Target, a transcriptional regulator protein from the Rhizobium/Agrobacterium group: METHRTERGADRVKQLVESAAELFLEQGYDAVSIDMVISRSGGSRRNVYDHFGGKEGLFIEAVTRLCADISAPLELLEIPKTGEFDRALTSFACSVLGIVLQPQALALHRLMASKGHQFPRLAQAIWFGGPENATRILASWIEPKQTDGQFRADISAFDLAEQFLSMLVMAPQLRGLVGIDRKPPDKAAIERLSEAAVKTFLQGVITSEAKDRG

Starting design, a 92-residue minibinder: MEEKMLKELKELKKAREEMEELEKKYGISSPFAEEMIEIMKEAEKIAEELLELAKDNPELEEKAFRYAKKYFRRAETAYMLFNVIVEFRLKN

Co-folded model of the target and the binder:
């Protein structure tokens, strides 16, 4: 009896958060009411106030859930330490584009662009867990190559990684954010974008000594 | 690398303890805040296991450290999100 009620209670809270997340992504923060969430998920206004403290608390919980879902694939990304630089980096770039151009990722970005300034600590946490995490993965791949003389060392690994990711995602992401592209680019388009960004990047970072050797 | 892993693990444990103290002190009952604490605990357990793996298998030290970094980053994110929730609840 108690175990059954506990599972139903947890399912109710989860359903409220999931429904709220969908509505906030579809309609933005201002257009969503507690009644809209309840109408979709079930539950009551008392449930929302008791568990979340109201609409703002529900928004924080919904957005943090979305961020965790989107960032999980980024946490799994790796870049091969050995092999050809262009192949390793192209594979990473394709994976990054495949994650950040998904409809849910674009919708979250849109929502935070419009409301993030009102929730600065939440925006900082999302940035740390998502974009900054991807940058740190790439920086960790770059740094040893600077130490061994293969890559330029006059710009930090973090800055080089951030420059690469900015060049890679800026245009396709913006097109998706503003509705020019209604679907993610297909695999061939992602590959072309990735290969171009990688080619430009590697020409800018491989040292003259490394090029002469090979 | 072992010294760096031990330092980060100590900081993670301190942060997790701080989170539990804040939850108790202010009576915060949030399923998501509790989930953030559980993420911290999972990261501690996994980092301790990776440290033991690296100690027993020196050839795997770099790989173990790379995996531990992933969990330390997850923990840092969980800590930040926990504090967002706590600050909101204290204001309301």
């Amino acid at each position: 009896m108690e175990t059954h009620r506990t599972e139903r209670g947890a399912d109710r809270v989860k359903q409220l958060v999931e429904s709220a997340a969908e509505l906030f992504l579809e309609q933005g923060y201002d257009a969503v009411s507690i009644d809209m969430v309840i109408s979709r998920s079930g539950g009551s206004r008392r449930n929302v106030y008791d568990h979340f403290g109201g609409k703002e608390g529900l928004f924080i919980e919904a957005v943090t859930r979305l961020c965790a879902d989107i960032s999980a694939p980024l946490e799994l990304l790796e870049i091969p330490k050995t092999g050809e630089f262009d192949r390793a980096l192209t594979s990473f770039a394709c994976s990054v584009l495949g994650i950040v151009l998904q409809p849910q990722a674009l919708a979250l970005h849109r929502l935070m662009a419009s409301k993030g300034h009102q929730f600065p600590r939440l925006a900082q946490a999302i940035w740390f867990g998502g974009p900054e995490n991807a940058t740190r993965i790439l920086a960790s791949w770059i740094e040893p190559k600077q130490t061994d003389g293969q890559f330029r060392a006059d710009i930090s690994a973090f800055d080089l990684a951030e420059q690469f990711l900015s060049m890679l995602v800026m245009a396709p992401q913006l097109r998706g954010l503003v509705g020019i592209d209604r679907k993610p680019p297909d695999k061939a388009a992602i590959e072309r974008l990735s290969e171009a960004a990688v080619k430009t990047f590697l020409q800018g970072v491989i040292t003259s000594e490394a090029k002469d050797r090979g | 690398m072992e010294e760096k892993m031990l330092k980060e693990l100590k900081e993670l444990k301190k942060a997790r303890e701080e989170m539990e103290e804040l939850e108790k002190k202010y009576g915060i009952s949030s399923p998501f805040a509790e989930e953030m604490i559980e993420i911290m605990k999972e990261a501690e357990k996994i980092a301790e296991e990776l440290l033991e793996l690296a100690k027993d298998n020196p050839e795997l030290e770099e790989k173990a450290f790379r995996y531990a970094k992933k969990y330390f980053r997850r923990a840092e994110t969980a800590y930040m999100l926990f504090n967002v929730i706590v600050e909101f609840r204290l204001k309301n």

The site was a largely helical surface of the target, covered mainly by binder helix 3. Binder M80, L81, V84 and F88 lay against a patch that included target I60, T64, L122, A125 and F128. Around it, binder E62, R74 and E87 formed salt bridges with target K81, E75 and R121, respectively, while F32 reached the target from binder helix 2. All structures, and all judgments of whether a change helped or harmed binding, were computed rather than measured.

## Step 1: Y67->L and K69->R

Bearing the Y67->L and K69->R substitutions, the binder was predicted to bind the target with about unchanged strength. Both positions lay on helix 3, where Y67 had only grazed target E78 and K69 had no steady partner. Neither replacement made a lasting contact, which probably explained the tolerance, although binder R66 and R74 stopped packing against target K81 and E75. The starting design remained the running best.

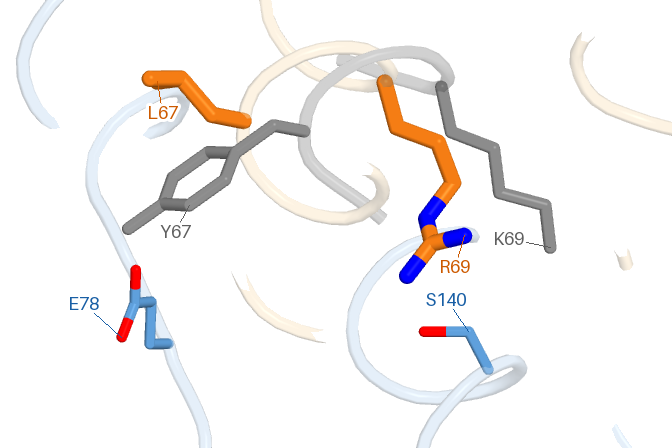
Binder changes Y67->L and K69->R are shown with target E78 and S140, with old side chains in gray, new ones in orange and target residues in blue. The close-ups each come from a single predicted structure, whose polar contacts are dashed; the description keeps to bonds found in a majority of the models.

## Step 2: M80->V, E87->Q and R89->Y

In the variant with M80->V, E87->Q and R89->Y, the binder's predicted hold on the target was weaker. Along helix 3, M80 had rested on target Q124, A125 and F128, E87 had paired with target R121, and R89 had hydrogen-bonded to the backbone of target H51. The variant could not be placed reliably on the target. Valine's shorter reach or the removal of charges may have contributed, and the changes were dropped.

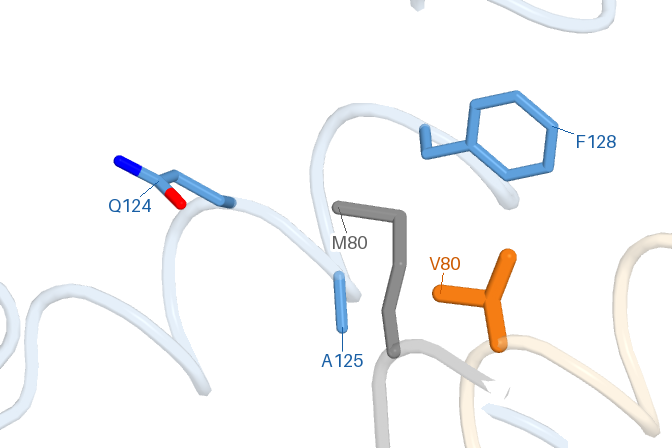
Binder change M80->V is shown with target Q124, A125 and F128.

## Step 3: E87->Q

Introducing E87->Q alone was predicted to leave binding essentially intact. The salt bridge to target R121 gave way to a hydrogen bond and packing against the same arginine, so a neutral amide of similar length apparently sufficed. This suggested that the loss in step 2 involved M80->V, R89->Y or both. The change was not carried forward.

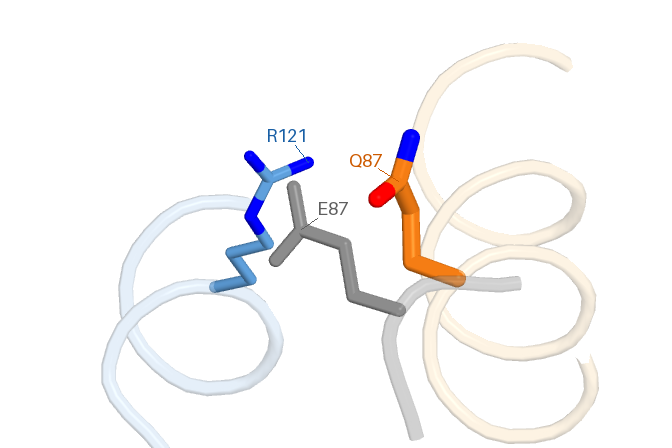
Binder change E87->Q is shown with target R121.

## Step 4: F32->V

By the model's reckoning, the F32->V variant was a far stronger binder than the running best. On helix 2, valine kept the packing that phenylalanine had made against target E61, T64 and R65, and its backbone gained a hydrogen bond to E61.

Contacts also shifted along helix 3. Binder R66 formed a salt bridge with target E78, and binder K70 settled against target L76. Binder R73 exchanged its hydrogen bond to target N133 for one to the backbone of target E75, while binder T77 left target G129. The smaller side chain may have let the whole binder seat more favorably. This variant became the running best.

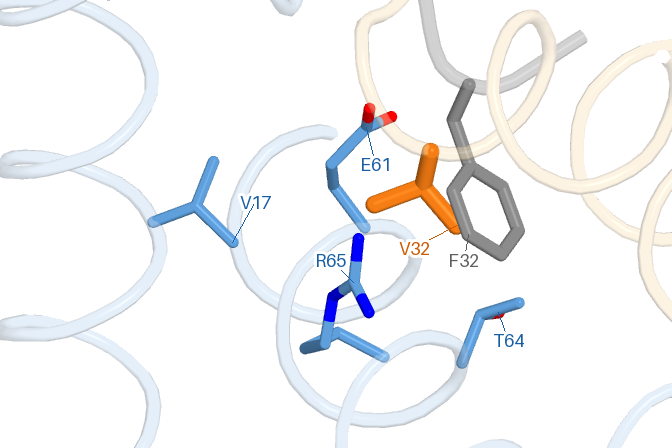
Binder change F32->V is shown with target V17, E61, T64 and R65.

## Step 5: V32->I, K70->E and M80->H

When V32->I, K70->E and M80->H were modeled together, the complex was greatly destabilized. Binder K70 had lain against target L76 and formed a salt bridge with target E78, whereas E70 put a negative charge beside that glutamate. I32 lost valine's contacts with target E61, although binder I85 now touched it, and H80 still met target A125 and F128. Charge repulsion was a plausible cause but was not isolated. The changes were discarded.

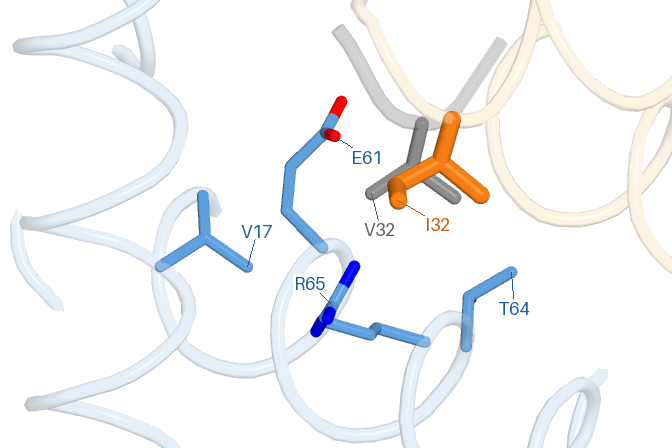
Binder change V32->I is shown with target V17, E61, T64 and R65.

## Step 6: V32->R and L81->N

In the presence of V32->R and L81->N, computed binding appeared diminished. R32 hydrogen-bonded to the backbone of target T64 but brought a positive charge close to target R65. On helix 3, N81 kept leucine's contact with target T64 and lost those with C67 and A68. The salt bridges from binder E35 to target R65 and from binder R66 to target E78 also disappeared. Repulsion or reduced packing could have been responsible, and neither change was kept.

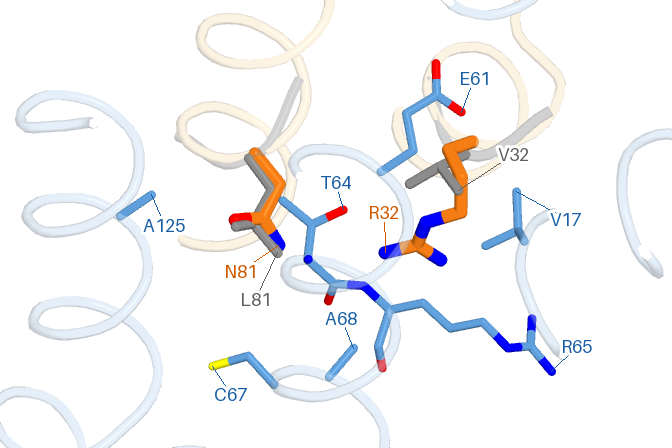
Binder changes V32->R and L81->N are shown with target residues including E61, T64, R65, C67 and A68.

## Step 7: V32->K, E35->Y and T77->V

Bearing V32->K, E35->Y and T77->V, the binder was predicted to bind much less strongly. No dependable bound arrangement emerged, leaving only the old contacts as a guide. Lysine added positive charge where V32 had touched target R65, and tyrosine removed the acid that had paired with that arginine. Valine lacked the hydroxyl suited to T77's hydrogen bond with target E75. Any of these might have contributed, and the running best stood.

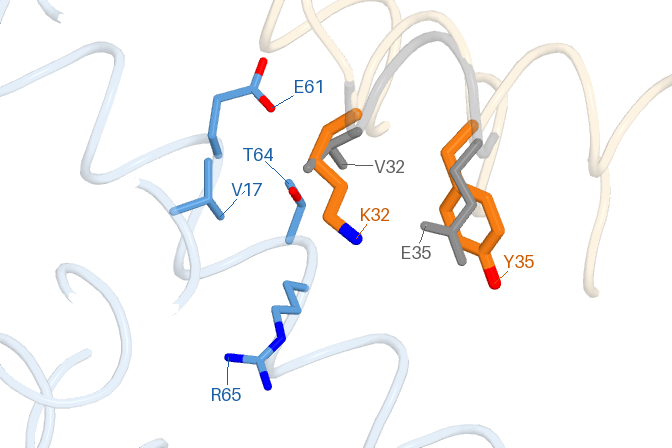
Binder changes V32->K and E35->Y are shown with target V17, E61, T64 and R65.

## Step 8: A33->K, I85->M and E87->D

In the variant with A33->K, I85->M and E87->D, the binder's modeled hold was far weaker. A33 had only brushed target E61, and K33 found no steady partner. M85 gave up isoleucine's packing against target T64 and merely skimmed I60 and E61, while D87 preserved the salt bridge to target R121. The hydrogen bonds and salt bridge gained in step 4 were lost, suggesting a shift across the interface that could not be traced to one change. None was retained.

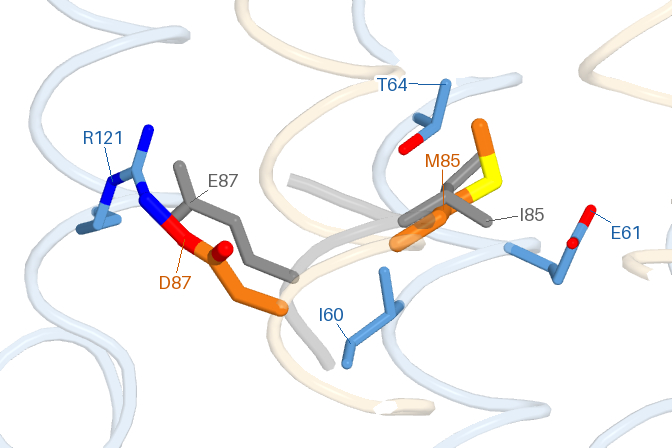
Binder changes I85->M and E87->D are shown with target I60, E61, T64 and R121.

## Step 9: E35->R, M36->Q and R89->N

Introducing E35->R, M36->Q and R89->N lowered predicted binding. On helix 2, E35 had paired with target R65 and M36 had rested on target A68. Near the end of helix 3, R89 had engaged target E61 and the backbone of target H51. None of the replacements held a steady contact, so the loss of complementary charges and packing probably accounted for the decline. The changes were dropped.

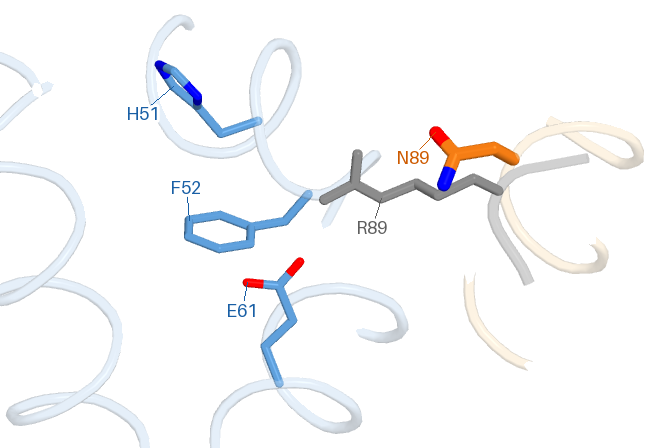
Binder change R89->N is shown with target H51, F52 and E61.

## Step 10: E62->D, V84->A and E87->Q

By the model's reckoning, the variant with E62->D, V84->A and E87->Q was a weaker binder than the running best. These helix 3 positions kept their partners: D62 paired with target K81, A84 touched target R121 and L122, and Q87 lay against R121, though without a salt bridge. Elsewhere, binder V32 lost its backbone hydrogen bond to target E61. Alanine may have filled its space less well than valine, but the contacts did not settle the cause. The variant was set aside.

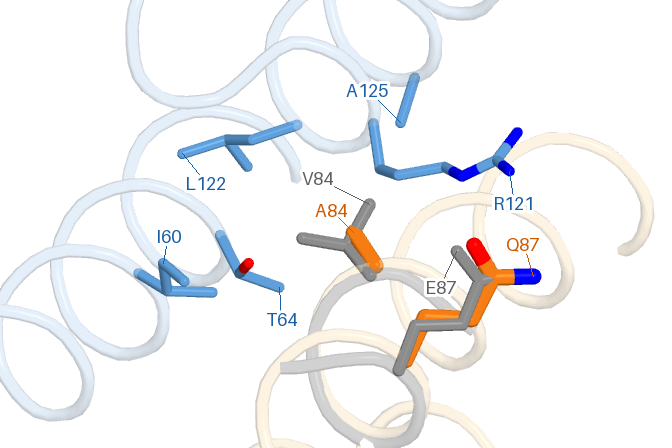
Binder changes V84->A and E87->Q are shown with target I60, T64, R121, L122 and A125.

## Step 11: M80->F

When M80->F was modeled, the stability of the complex was largely unaffected. Phenylalanine retained methionine's contacts with target A125 and F128 and also reached target Q124. This surface seemed to have room for an aromatic ring without rewarding it, and M80 stayed in the running best.

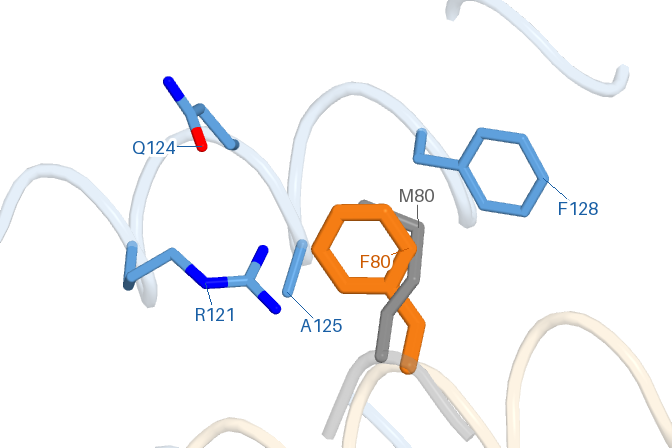
Binder change M80->F is shown with target R121, Q124, A125 and F128.

## Step 12: L81->N

In the presence of L81->N alone, predicted binding appeared about the same. Asparagine again touched target T64 while losing target C67 and A68, so that part of leucine's packing seemed dispensable. By inference, V32->R was the likelier source of the loss in step 6. L81 was retained.

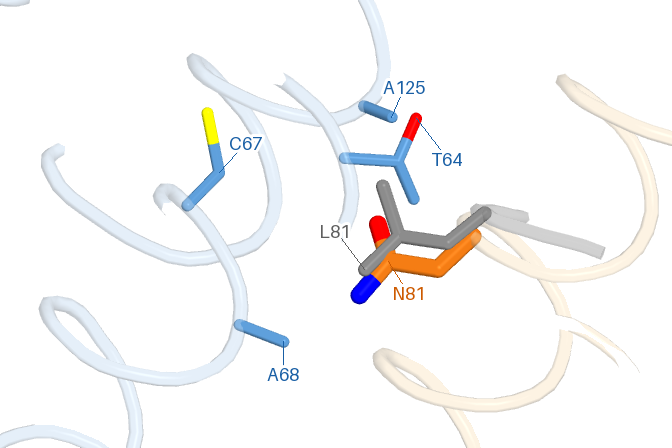
Binder change L81->N is shown with target T64, C67, A68 and A125.

## Step 13: V84->Y

Bearing the V84->Y substitution, the binder was predicted to bind far less strongly. Valine had nestled against target R121 and L122, whereas the tyrosine variant had no reliable placement on the target. The large ring probably could not fit where helix 3 approached the target closely. The change was rejected.

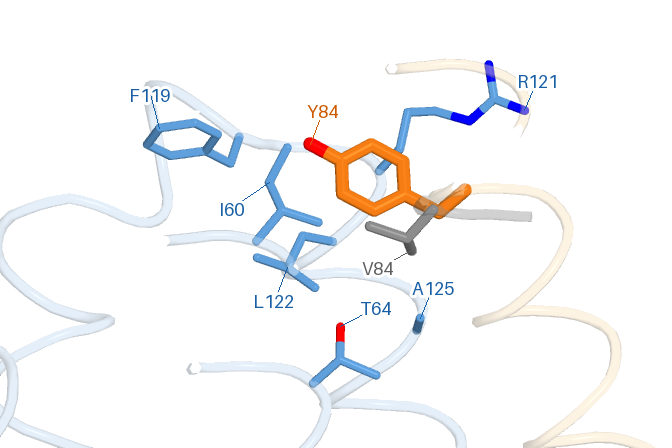
Binder change V84->Y is shown with target I60, T64, F119, R121, L122 and A125.

## Step 14: K14->E, M80->Q and F88->W

In the variant with K14->E, M80->Q and F88->W, the binder's predicted hold on the target was stronger. Binder position 14, on helix 1, made no steady contact before or after. Q80 stayed against target F128 but left A125, and W88 covered target E56, G57 and I60 as phenylalanine had. Binder I85 gained contact with target E61, while binder V32 lost its hydrogen bond to that residue.

Because glycine has no side chain, the helix surface at target G57 may have suited the broader tryptophan ring, although that change was not tested alone. All three changes entered the running best.

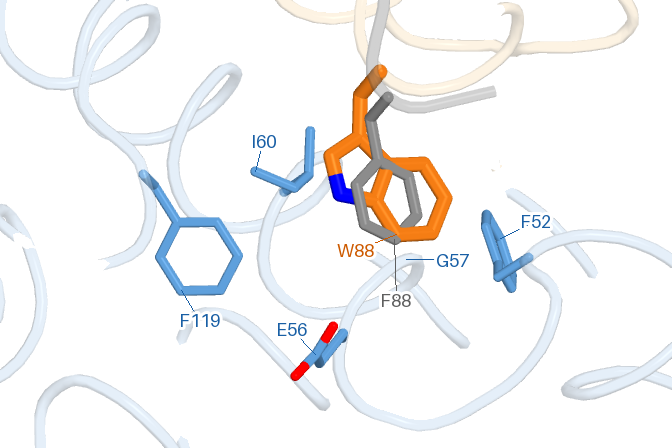
Binder change F88->W is shown with target F52, E56, G57, I60 and F119.

## Step 15: P31->Y and Q80->M

Introducing P31->Y and Q80->M left computed binding roughly where it was. At the start of helix 2, proline had touched only target V13, whereas tyrosine also reached target K14 and V17 and hydrogen-bonded to target R65. Methionine restored the contact with target A125. The added contacts brought no clear net benefit, for reasons the structure did not reveal, and neither change was kept.

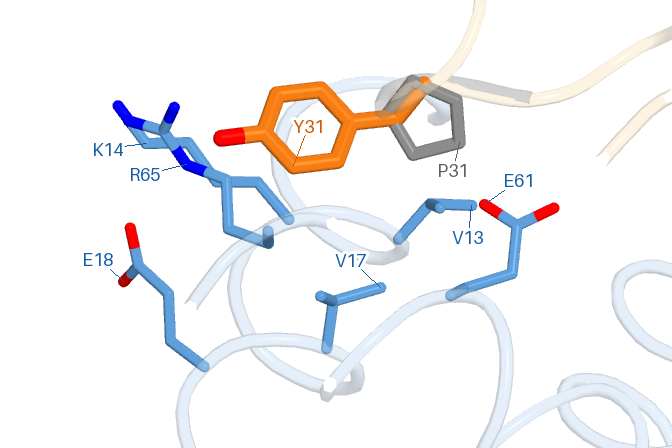
Binder change P31->Y is shown with target V13, K14, V17, E18, E61 and R65.

## Step 16: R89->M

By the model's reckoning, the R89->M variant was a weaker binder than the running best. Methionine, long but uncharged, could replace neither the hydrogen bond to the backbone of target H51 nor the salt bridge with target E61. Binder I85 also left E61, and the return of binder V32's hydrogen bond did not compensate. The result pointed to a role for arginine's charged tip, and R89 was retained.

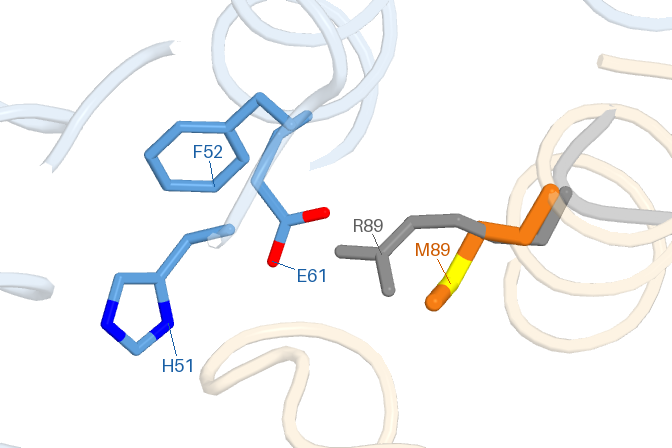
Binder change R89->M is shown with target H51, F52 and E61.

## Step 17: P31->I and M36->I

When P31->I and M36->I were modeled, the complex was stabilized. I31 extended proline's contact with target V13 to target A10 and K14, while position 36 moved from target A68 to T64. Binder V32 left T64 and gained target V17, and binder E35 added a salt bridge with target K14. Together, the branched side chains seemed to fit helix 2 more snugly against the target's N-terminal helix, though their shares could not be separated. Both were carried forward.

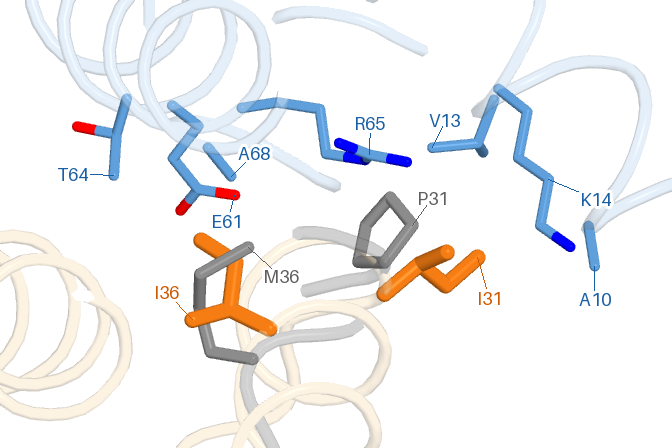
Binder changes P31->I and M36->I are shown with target residues including A10, V13, K14, T64 and A68.

## The resulting design and the target's preferences

The overall best was the step 17 variant, which carried K14->E, P31->I, F32->V, M36->I, M80->Q and F88->W and was predicted to bind far more strongly than the starting design.

Final design: MEEKMLKELKELKEAREEMEELEKKYGISSIVAEEIIEIMKEAEKIAEELLELAKDNPELEEKAFRYAKKYFRRAETAYQLFNVIVEWRLKN

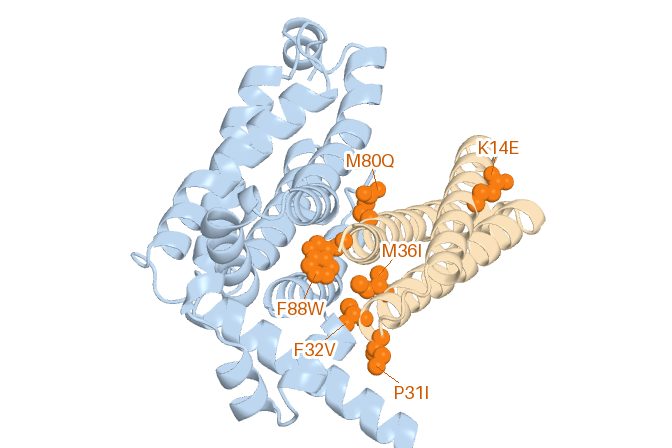
The whole final complex is shown with the target in pale blue, the binder in pale orange and the side chains that differ from the start as orange spheres.

On binder helix 2, the predictions favored compact, branched hydrophobic side chains. Valine in place of phenylalanine at 32 gave the clearest gain, and isoleucines at 31 and 36 helped as a pair. On helix 3, they favored valine at 84 against target R121 and L122. The best design also held isoleucine at 85 and a broad aromatic ring at 88 over target G57 and I60, although neither position was varied alone. Positions 80 and 81 were more permissive, accepting phenylalanine and asparagine, respectively.

Around this core, the predictions favored complementary charge, most directly binder R89 facing target E61 and the H51 backbone. Combined changes were also consistent with a preference for an acid at binder position 35, near target R65, and a base at 70, near target E78. Position 87 tolerated glutamine in the starting design. The predictions argued against bulky rings at 32 and 84 and against removing R89. Less certainly, they disfavored positive charge at 32 and negative charge at 70, where the target presented a charge of the same sign.